# Antibody Recognition of a Small Helical Protein: Notes on Interface Chemistry

Target, a YozE family protein from Mesorhizobium: MTFNEFITSRRVVDNPYGDFIKQAQGDQCFPAIENWEQIVEYIRDRRLRRGATAAALTVWRHYLSKTRLN

Starting binder, an antibody Fv with heavy chain (H:) and light chain (L:), each numbered sequentially: VH: QVQLVQSGAEVKKTGSSVKVSCKASGYSGPPPQYHWVRQAPGQALEWMGHFFTRSGEAKYNDKFKGRVTLTVDRSMSTAYMELSSLRSEDTAMYYCKTDSDSRLYWGQGTMVTVSS VL: DIVMTQSPDSLAVSLGERATINCKSSQSLTASSGSKSLITWYQQKPGQPPKLLIYWASNRASGVPDRFSGSGSGTDFTLTISSLQAEDVAVYYCQNPVKPPLTFGQGTKVEIK

The predicted pose of the binder on its target:
């Protein structure tokens, strides 16, 4: 399962985690993400608000934990 | 105004190399990644690879394994695609593409003609 | 590699009529049952680079008219133009946008009948 596929299956909850999911799901050209550095570059390019990196890290860690268990 | 401007058309001999440039302008910072896509006359689009600007990581289509090198000069906001050991079947229009600010930008294309 | 196979290779449709283009992937582009598929559709006119039409199988890109719609899941996907206009004459490509190599379908040429 790719990170992009993981994003498509997430519910948008009302918290910073959900804010990143909503941003990604609404991005018509969300890049194919293979590692953490690419997410950091995405956040910078899209000029996401302060705190977006921490939220995205939580999403990324959730993805890694789910991928390793399956 | 945001745009990608590619270098001019090239005519090359078989066995030589070509290096196509793709200059990004009007961006508020370097584009996060570049893709290269080619299209032989009357043929389908073919993904060649992509390059992530800051990390310097590249991923290539294995079809071109060993013949394609993607690079970026961040100070010049310019991406490069180099294709070596050219063959007549490499005759194609070569496009660069980036995603910035949730928009896709394509270069105008660079025609590369390979002949004996 | 994921192979993207389009059908038909070309079609001719009368103005105002429905055009239907199919794309089949050699592997599922869906994360799990009920999830959206990561498939992209492009429009390309002669002498121009491709233009994004549809992302995530069914979402229209910004500025794309609502006569364009995408559907499908798993390995089977469809692009529909509900009422063909003269400006819709183009070649249409589906793409795997997520699993390298990011392969395209062979294209479907749409013409006015």
């Amino acid at each position: 399962m790719t990170f992009n596929e993981f994003i498509t299956s997430r519910r948008v909850v009302d918290n910073p985690y959900g804010d990143f999911i909503k941003q990604a799901q609404g991005d018509q050209c969300f890049p194919a993400i293979e590692n953490w550095e690419q997410i950091v570059e995405y956040i910078r390019d899209r000029r996401l608000r302060r705190g977006a990196t921490a939220a995205a890290l939580t999403v990324w860690r959730h993805y890694l934990s789910k991928t390793r268990l399956n | 105004q945001v745009q990608l401007v590619q270098s001019g058309a090239e005519v090359k001999k078989t066995g030589s190399s070509v290096k196509v440039s793709c200059k990004a302008s009007g961006y508020s910072g370097p584009p996060p990644q570049y893709h290269w896509v080619r299209q032989a006359p009357g043929q389908a689009l073919e993904w060649m690879g992509h390059f992530f600007t800051r990390s310097g990581e590249a991923k290539y289509n294995d079809k071109f394994k060993g013949r394609v090198t993607l690079t970026v000069d961040r100070s010049m906001s310019t991406a490069y695609m180099e294709l070596s050991s050219l063959r007549s079947e490499d005759t194609a229009m070569y496009y660069c593409k980036t995603d910035s600010d949730s928009r896709l930008y394509w270069g105008q294309g660079t025609m590369v003609t390979v002949s004996s | 590699d994921i192979v993207m196979t389009q059908s038909p290779d070309s079609l001719a449709v009368s103005l105002g009529e429905r055009a239907t283009i199919n794309c089949k992937s050699s592997q599922s582009l869906t994360a799990s049952s009920g999830s959206k598929s990561l498939i992209t559709w492009y429009q390309q006119k002669p002498g121009q680079p491709p233009k994004l039409l549809i992302y995530w199988a069914s979402n229209r890109a910004s500025g794309v008219p609502d006569r364009f719609s995408g559907s499908g899941s798993g390995t089977d996907f469809t692009l529909t133009i509900s009422s063909l206009q003269a400006e819709d004459v183009a070649v249409y490509y589906c793409q795997n946008p997520v699993k390298p190599p990011l392969t395209f379908g062979q294209g479907t040429k749409v013409e006015i009948k």

Both the structures and the verdicts on binding in these notes were computed by prediction; nothing was measured.

## The CDR-H3 tip and the light-chain rim

The first design combined H:S102→D + L:V98→R. Basically, the pair was predicted to push binding sharply downward, so the starting binder remained the current lead. H:S102, in CDR-H3, had hydrogen-bonded to target D27 and R46, with a backbone hydrogen bond to Q28. L:V98, in CDR-L3, had packed on target T2 and N4. Neither new side chain could be placed reliably. Negative charge near target D27 may have contributed, but the two effects cannot be separated.

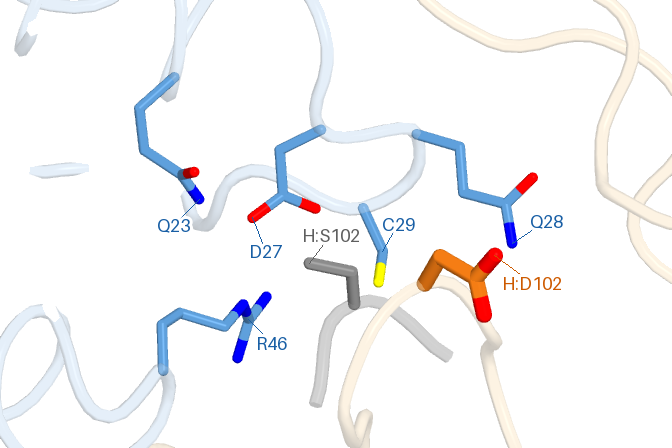
Close-up of H:S102→D laid onto the earlier design's pose, with the old side chain gray, the new one orange, and target residues Q23, D27, Q28, C29 and R46 blue. Dashes in these pictures mark polar contacts in a single prediction; a bond that most other predictions lack is treated as absent in the text.

The next design carried H:S102→R + L:S62→R. Predicted affinity after this pair stood far below that of the current lead, which was retained. H:S102 was again the polar contact described above, while L:S62, in CDR-L2, had made a backbone hydrogen bond to target Q28. The model gave no dependable position for either arginine. Two long, charged side chains replacing two small ones may simply have been too bulky.

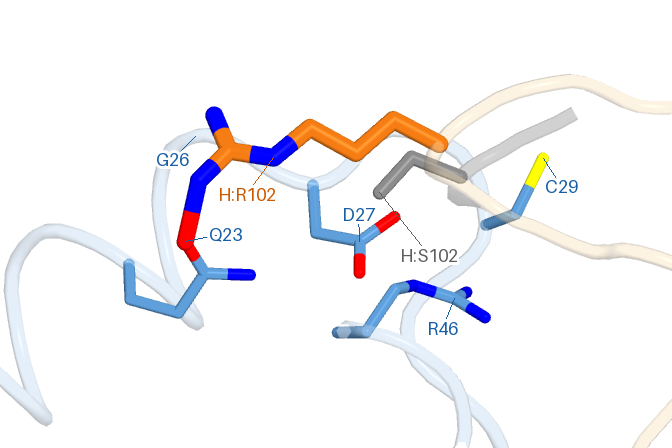
Close-up of H:S102→R with target residues Q23, G26, D27, C29 and R46.

## CDR-L1 and its surroundings

Next came L:A31→N + L:Y55→I. The comment attached to this pair: it seemed to hurt predicted binding badly, and it was dropped. L:A31, in CDR-L1, had packed on target E5; L:Y55, a framework residue, had packed on target D27 and Q28. The new contacts could not be modelled with confidence. Isoleucine lacks tyrosine's aromatic ring and hydroxyl, a plausible part of the loss, though the asparagine was changed alongside it.

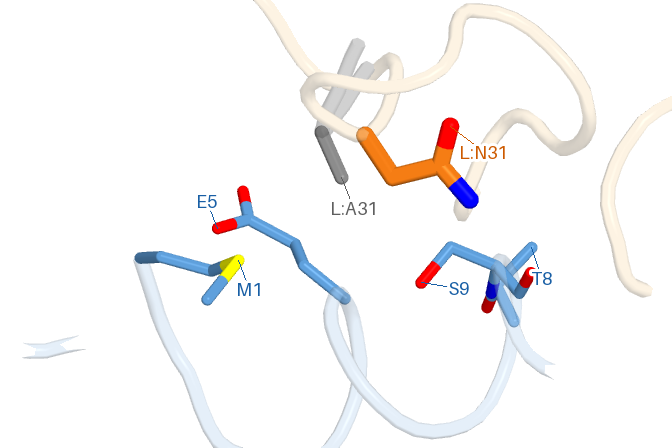
Close-up of L:A31→N with target residues M1, E5, T8 and S9.

L:S33→G was then tried alone. It seemed to diminish predicted affinity, plainly but not drastically, and the current lead stayed. This CDR-L1 position had no steady target contact before or after. Elsewhere, H:D101 gained a salt bridge with target R47, while H:S28 lost its hydrogen bond to R47 and H:P32 its packing on E41. These shifts do not clearly explain the result; glycine's extra backbone freedom is one possible cause.

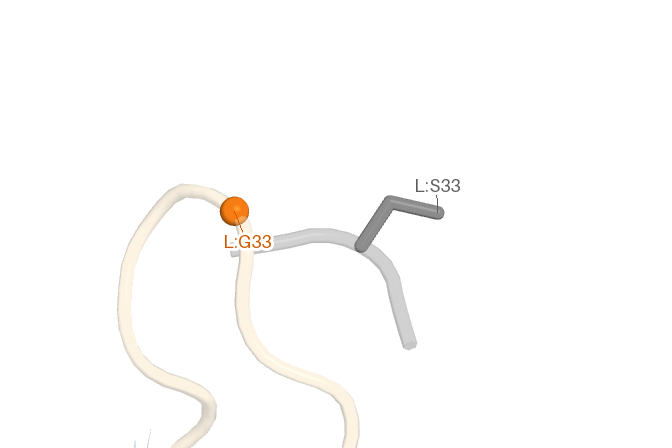
Close-up of L:S33→G, with the old binder laid onto the new pose and no target residue close enough to be drawn.

The following design joined H:T53→K + L:L38→N. Introducing the pair was predicted to lower binding to the target by a large margin, and neither replacement was kept. H:T53, in CDR-H2, had only grazed target E41; the lysine's backbone hydrogen-bonded to it. L:L38, in CDR-L1, had packed on target N4, E5 and T8, but asparagine kept only a slight touch on T8. H:Q33 gained packing on P31, and L:W56 a hydrogen bond to the backbone of Q25, while L:K99 lost its salt bridge with E5. Polar asparagine probably suited the leucine's packing site poorly, although the lysine's share is unknown.

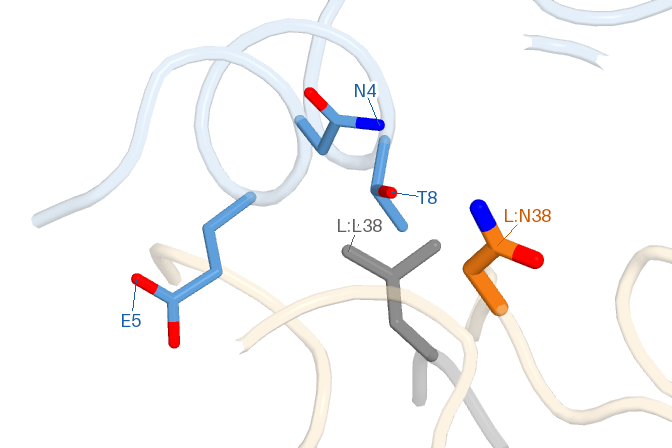
Close-up of L:L38→N with target residues N4, E5 and T8.

L:S35→T was a single replacement in CDR-L1. Basically, it was predicted to push binding strongly downward, and serine was retained. L:S35 had packed on target S9; the threonine could not be placed with any certainty. Threonine is serine plus a methyl group, so the likeliest reading is that this spot had little room to spare.

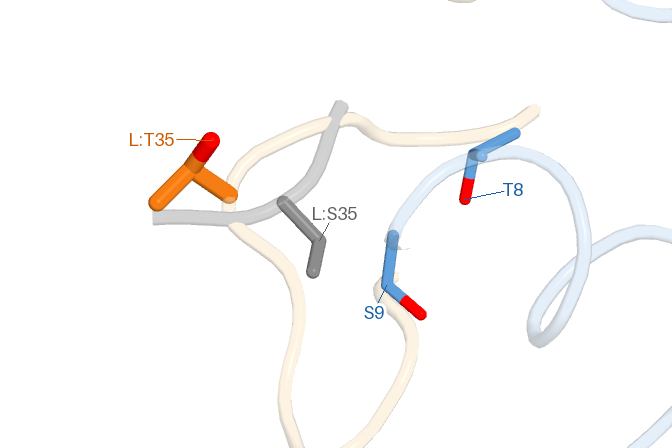
Close-up of L:S35→T with target residues T8 and S9.

L:L38→V returned to the leucine position, this time alone. Predicted affinity stood far below that of the current lead, so leucine stayed. Valine still packed on target E5 and T8 but lost N4. L:W56 gained packing on N4 and F30, and H:D101 a salt bridge with R47, while H:P32 lost its packing on E41. Valine is shorter than leucine and probably filled the site less well, a loss the new contacts did not repair.

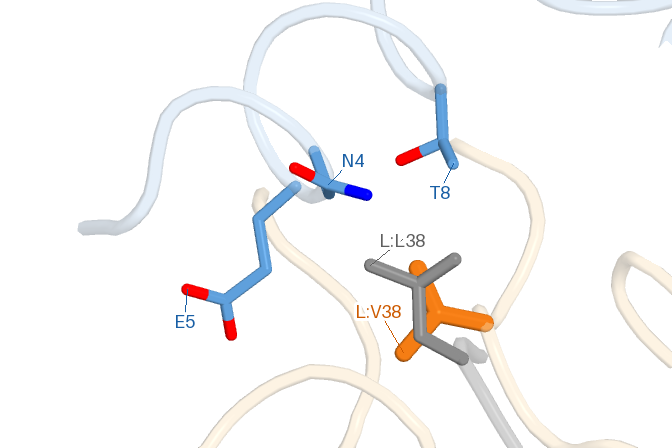
Close-up of L:L38→V with target residues N4, E5 and T8.

Another pair was H:S102→I + L:S32→A. The comment attached to it: it seemed to hurt predicted binding severely, and both serines were kept. H:S102 still supplied the hydrogen bonds to target D27 and R46, whereas L:S32, in CDR-L1, made only marginal contact with S9. Neither new residue had a trustworthy pose. Isoleucine cannot hydrogen-bond through its side chain, which may explain part of the drop.

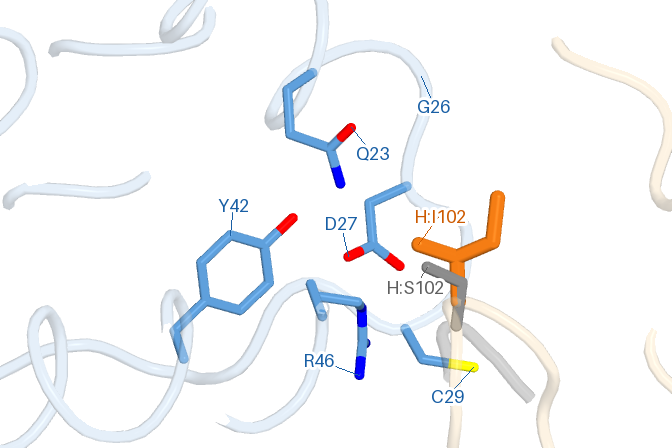
Close-up of H:S102→I with target residues Q23, G26, D27, C29, Y42 and R46.

## CDR-L3

L:P97→T was tested alone. It seemed to enhance predicted affinity greatly, and the design became the current lead. Proline had only brushed target A32, and threonine had no steady contact at all. Nearby, L:V98 exchanged packing on N4 for packing on E5, and L:K99 lost both its packing on T2 and its salt bridge with E5. The contacts therefore do not account for the gain. Proline restricts the backbone, so a relaxed loop is possible, but that is only a guess.

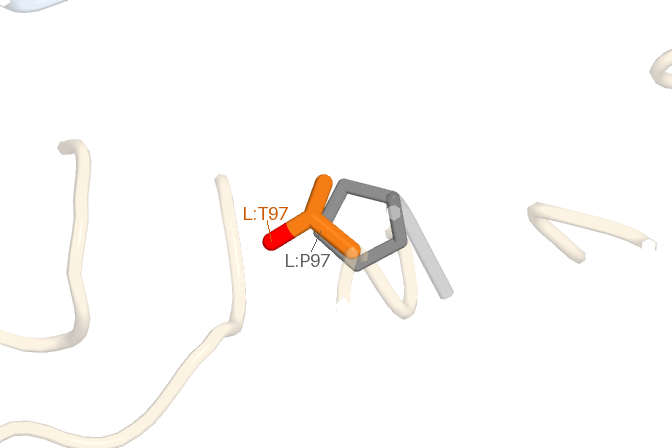
Close-up of L:P97→T, with no target residue close enough to be drawn.

## CDR-H1 and CDR-H2 against the acidic helix

To that lead were added H:P32→L + H:S55→N. Introducing them was predicted to raise binding to the target, and both were carried forward. H:P32, in CDR-H1, had packed on target D45; leucine packed on P31, E41, Y42 and D45, with a backbone hydrogen bond to D45. H:S55, in CDR-H2, had scarcely met E37, on which asparagine packed. H:S102 gained packing on R46 and L:P100 on E34, while H:S100 lost its hydrogen bond to D45. Leucine's broader nonpolar contact probably helped, but the pair was not separated.

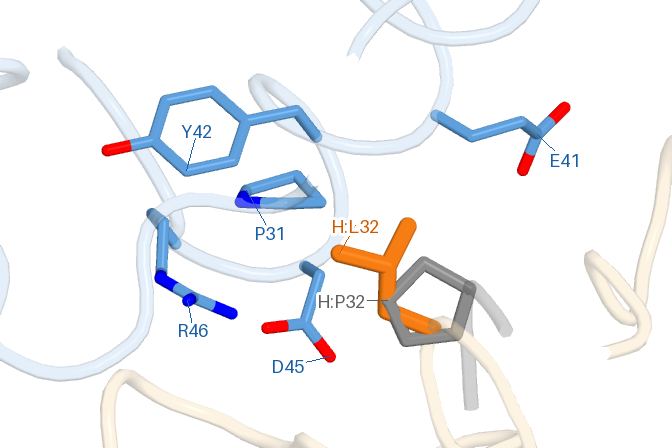
Close-up of H:P32→L with target residues P31, E41, Y42, D45 and R46.

The next pair was H:N55→S + H:E57→Q, the first restoring the original serine. Basically, it was predicted to push binding upward, and it became the current lead. Serine kept the packing on target E37 and added side-chain and backbone hydrogen bonds to E41. H:E57 had hydrogen-bonded to N35; glutamine bonded to N35, E37 and Q38 and packed on Q38. L:P100 also gained packing on A32. Removing a negative charge beside acidic E37 likely helped, though the serine may share the credit.

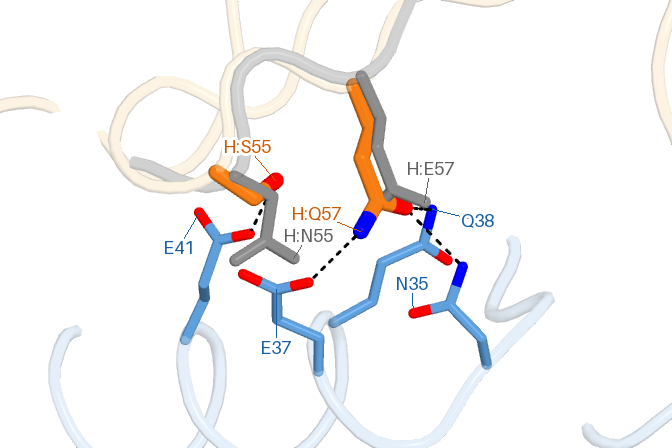
Close-up of H:E57→Q and H:N55→S with target residues N35, E37, Q38 and E41.

H:F52→N + H:D101→L followed. Predicted affinity stood far below that of the current lead, which remained unchanged. H:F52, in CDR-H2, had packed on target P31, Q38 and E41; asparagine offered only a hydrogen bond to Q38. H:D101, in CDR-H3, had joined a backbone hydrogen bond to D45 with a salt bridge to R47; leucine kept the former and packed on R46 and R47. H:Q33 gained a hydrogen bond to the backbone of A32. H:R54 exchanged its backbone hydrogen bond to E41 for a salt bridge, and H:L32 lost its packing on P31 and its backbone bond to D45. Losing an aromatic surface and a charge pair together plausibly weakened the interface.

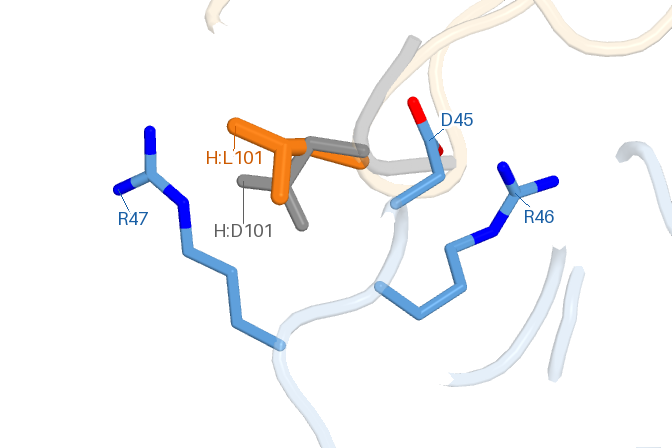
Close-up of H:D101→L with target residues D45, R46 and R47.

Then came H:S55→R + L:L102→V. The comment attached to the pair: it seemed to hurt predicted binding, by a plain margin, and it was set aside. Arginine packed on target E37 and E41 and kept the backbone hydrogen bond to E41, but serine's side-chain bond was gone. H:R54 lost its backbone bond to E41, and H:Q57 its hydrogen bond to E37 and packing on Q38. L:L102, in CDR-L3, had barely reached A32, and valine did not. Arginine's bulk may have disturbed its neighbors despite its favorable charge.

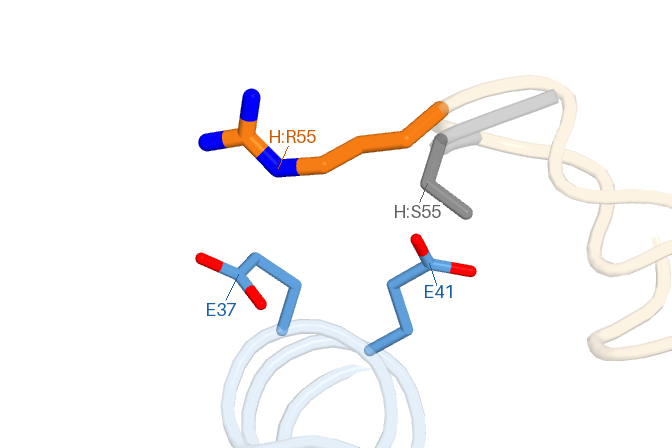
Close-up of H:S55→R with target residues E37 and E41.

## The interface edges and CDR-L2

H:S28→T + L:A31→G seemed to leave predicted affinity about intact, and the current lead was kept. Threonine, in CDR-H1, preserved the hydrogen bond to target R47. Glycine reduced the alanine's packing on E5 to faint contact with E5 and T8, and L:P100 lost its packing on A32. Both serine and threonine carry a hydroxyl, which probably explains the conserved bond.

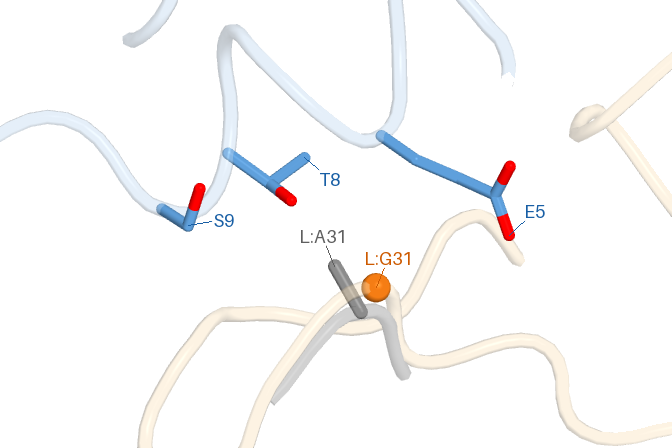
Close-up of L:A31→G with target residues E5, T8 and S9.

H:S28→T + L:V98→I came next. Introducing this pair was predicted to leave binding to the target about level, so it was not adopted. The hydrogen bond to target R47 survived again, and isoleucine packed on E5 just as valine had. The similar nonpolar character of the two side chains fits that result.

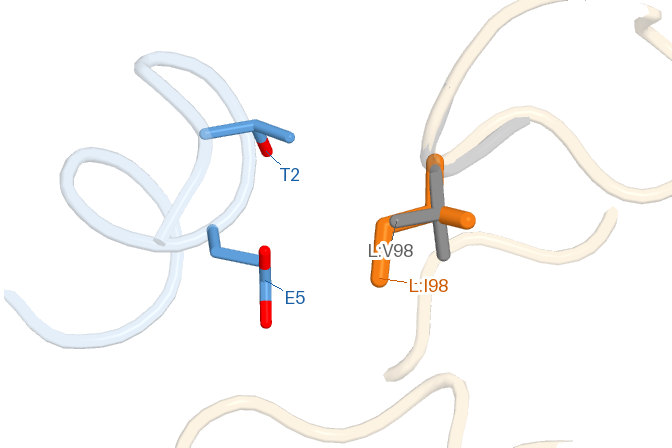
Close-up of L:V98→I with target residues T2 and E5.

The next design contained L:S32→D + L:N59→D. Basically, the pair was predicted to push binding nowhere, and the current lead stood. L:D32 touched target S9 as lightly as serine had, while L:N59, in CDR-L2, gave up a marginal contact with Q25. L:W56 gained a hydrogen bond to the backbone of D27 and packing on F30. Both replacements lay where contact was already thin, which may be why little changed.

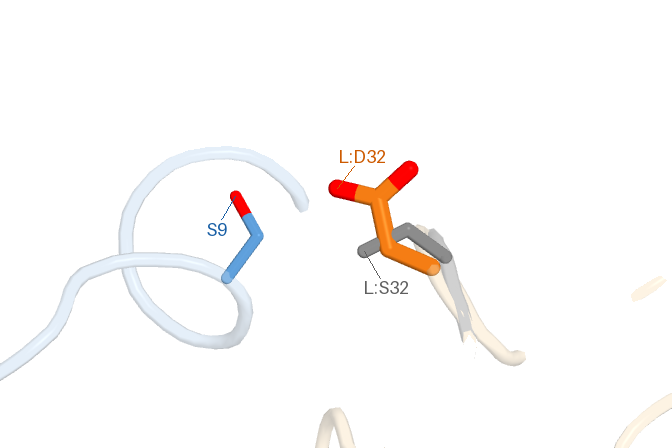
Close-up of L:S32→D with target residue S9.

The last design paired L:W56→Q + L:A61→W, both in CDR-L2. Predicted affinity stood about level with that of the current lead, and neither replacement was adopted. L:W56 had packed on target T8 and Q25; glutamine instead hydrogen-bonded to the backbone of Q25. L:A61 had hardly touched Q28, whereas tryptophan packed on Q28 and C29. L:S62 gained a side-chain hydrogen bond to Q28, but H:D99 lost packing on C29, L:L52 packing on Q28, and L:Y55 a hydrogen bond to the backbone of G26. The aromatic surface gained at 61 may have offset that lost at 56.

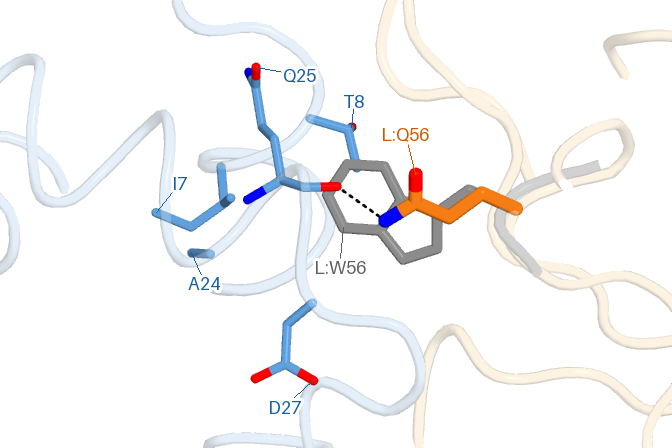
Close-up of L:W56→Q with target residues I7, T8, A24, Q25 and D27.

## The final design

The best predicted binder was the lead carrying H:P32→L, H:E57→Q and L:P97→T relative to the start, and its overall predicted improvement was large: VH: QVQLVQSGAEVKKTGSSVKVSCKASGYSGPPLQYHWVRQAPGQALEWMGHFFTRSGQAKYNDKFKGRVTLTVDRSMSTAYMELSSLRSEDTAMYYCKTDSDSRLYWGQGTMVTVSS VL: DIVMTQSPDSLAVSLGERATINCKSSQSLTASSGSKSLITWYQQKPGQPPKLLIYWASNRASGVPDRFSGSGSGTDFTLTISSLQAEDVAVYYCQNTVKPPLTFGQGTKVEIK

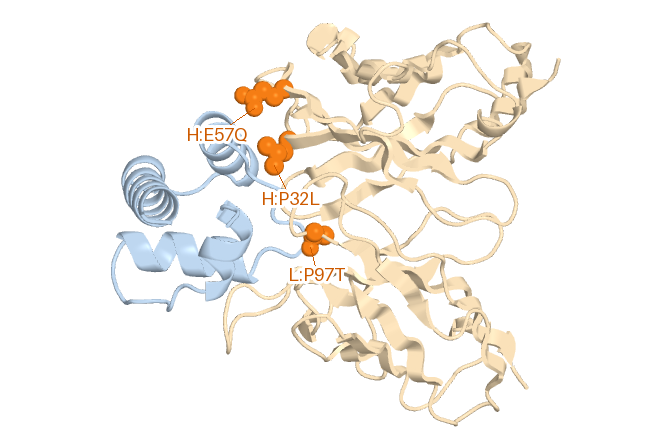
The whole final complex, with the target pale blue, the binder pale orange, and the side chains that differ from the start shown as orange spheres.

## What this target wants from a binder

The predictions favor a small, polar serine at H:102, facing target D27, Q28 and R46. Acidic, basic and nonpolar replacements all fared badly there, though always with a second change. In CDR-L1, the clearest lessons come from single replacements: leucine at L:38 for packing on N4, E5 and T8, and serine at L:35, where even one added methyl group was costly.

Along the target's acidic helix, they favor nonpolar leucine at H:32, compact serine at H:55 and neutral, polar glutamine at H:57. Aromatic H:F52 and acidic H:D101, which faces R47, are best kept, although they were only changed together. A hydroxyl at H:28 appears sufficient to hold R47, and a nonpolar residue at L:98 suits E5.

Threonine at L:97 is strongly favored, for reasons the contacts do not reveal. The predictions advise against bulk or charge at H:102, shortening or polarizing L:38, and enlarging L:35. They also caution against glycine at L:33: a residue without target contact can still matter.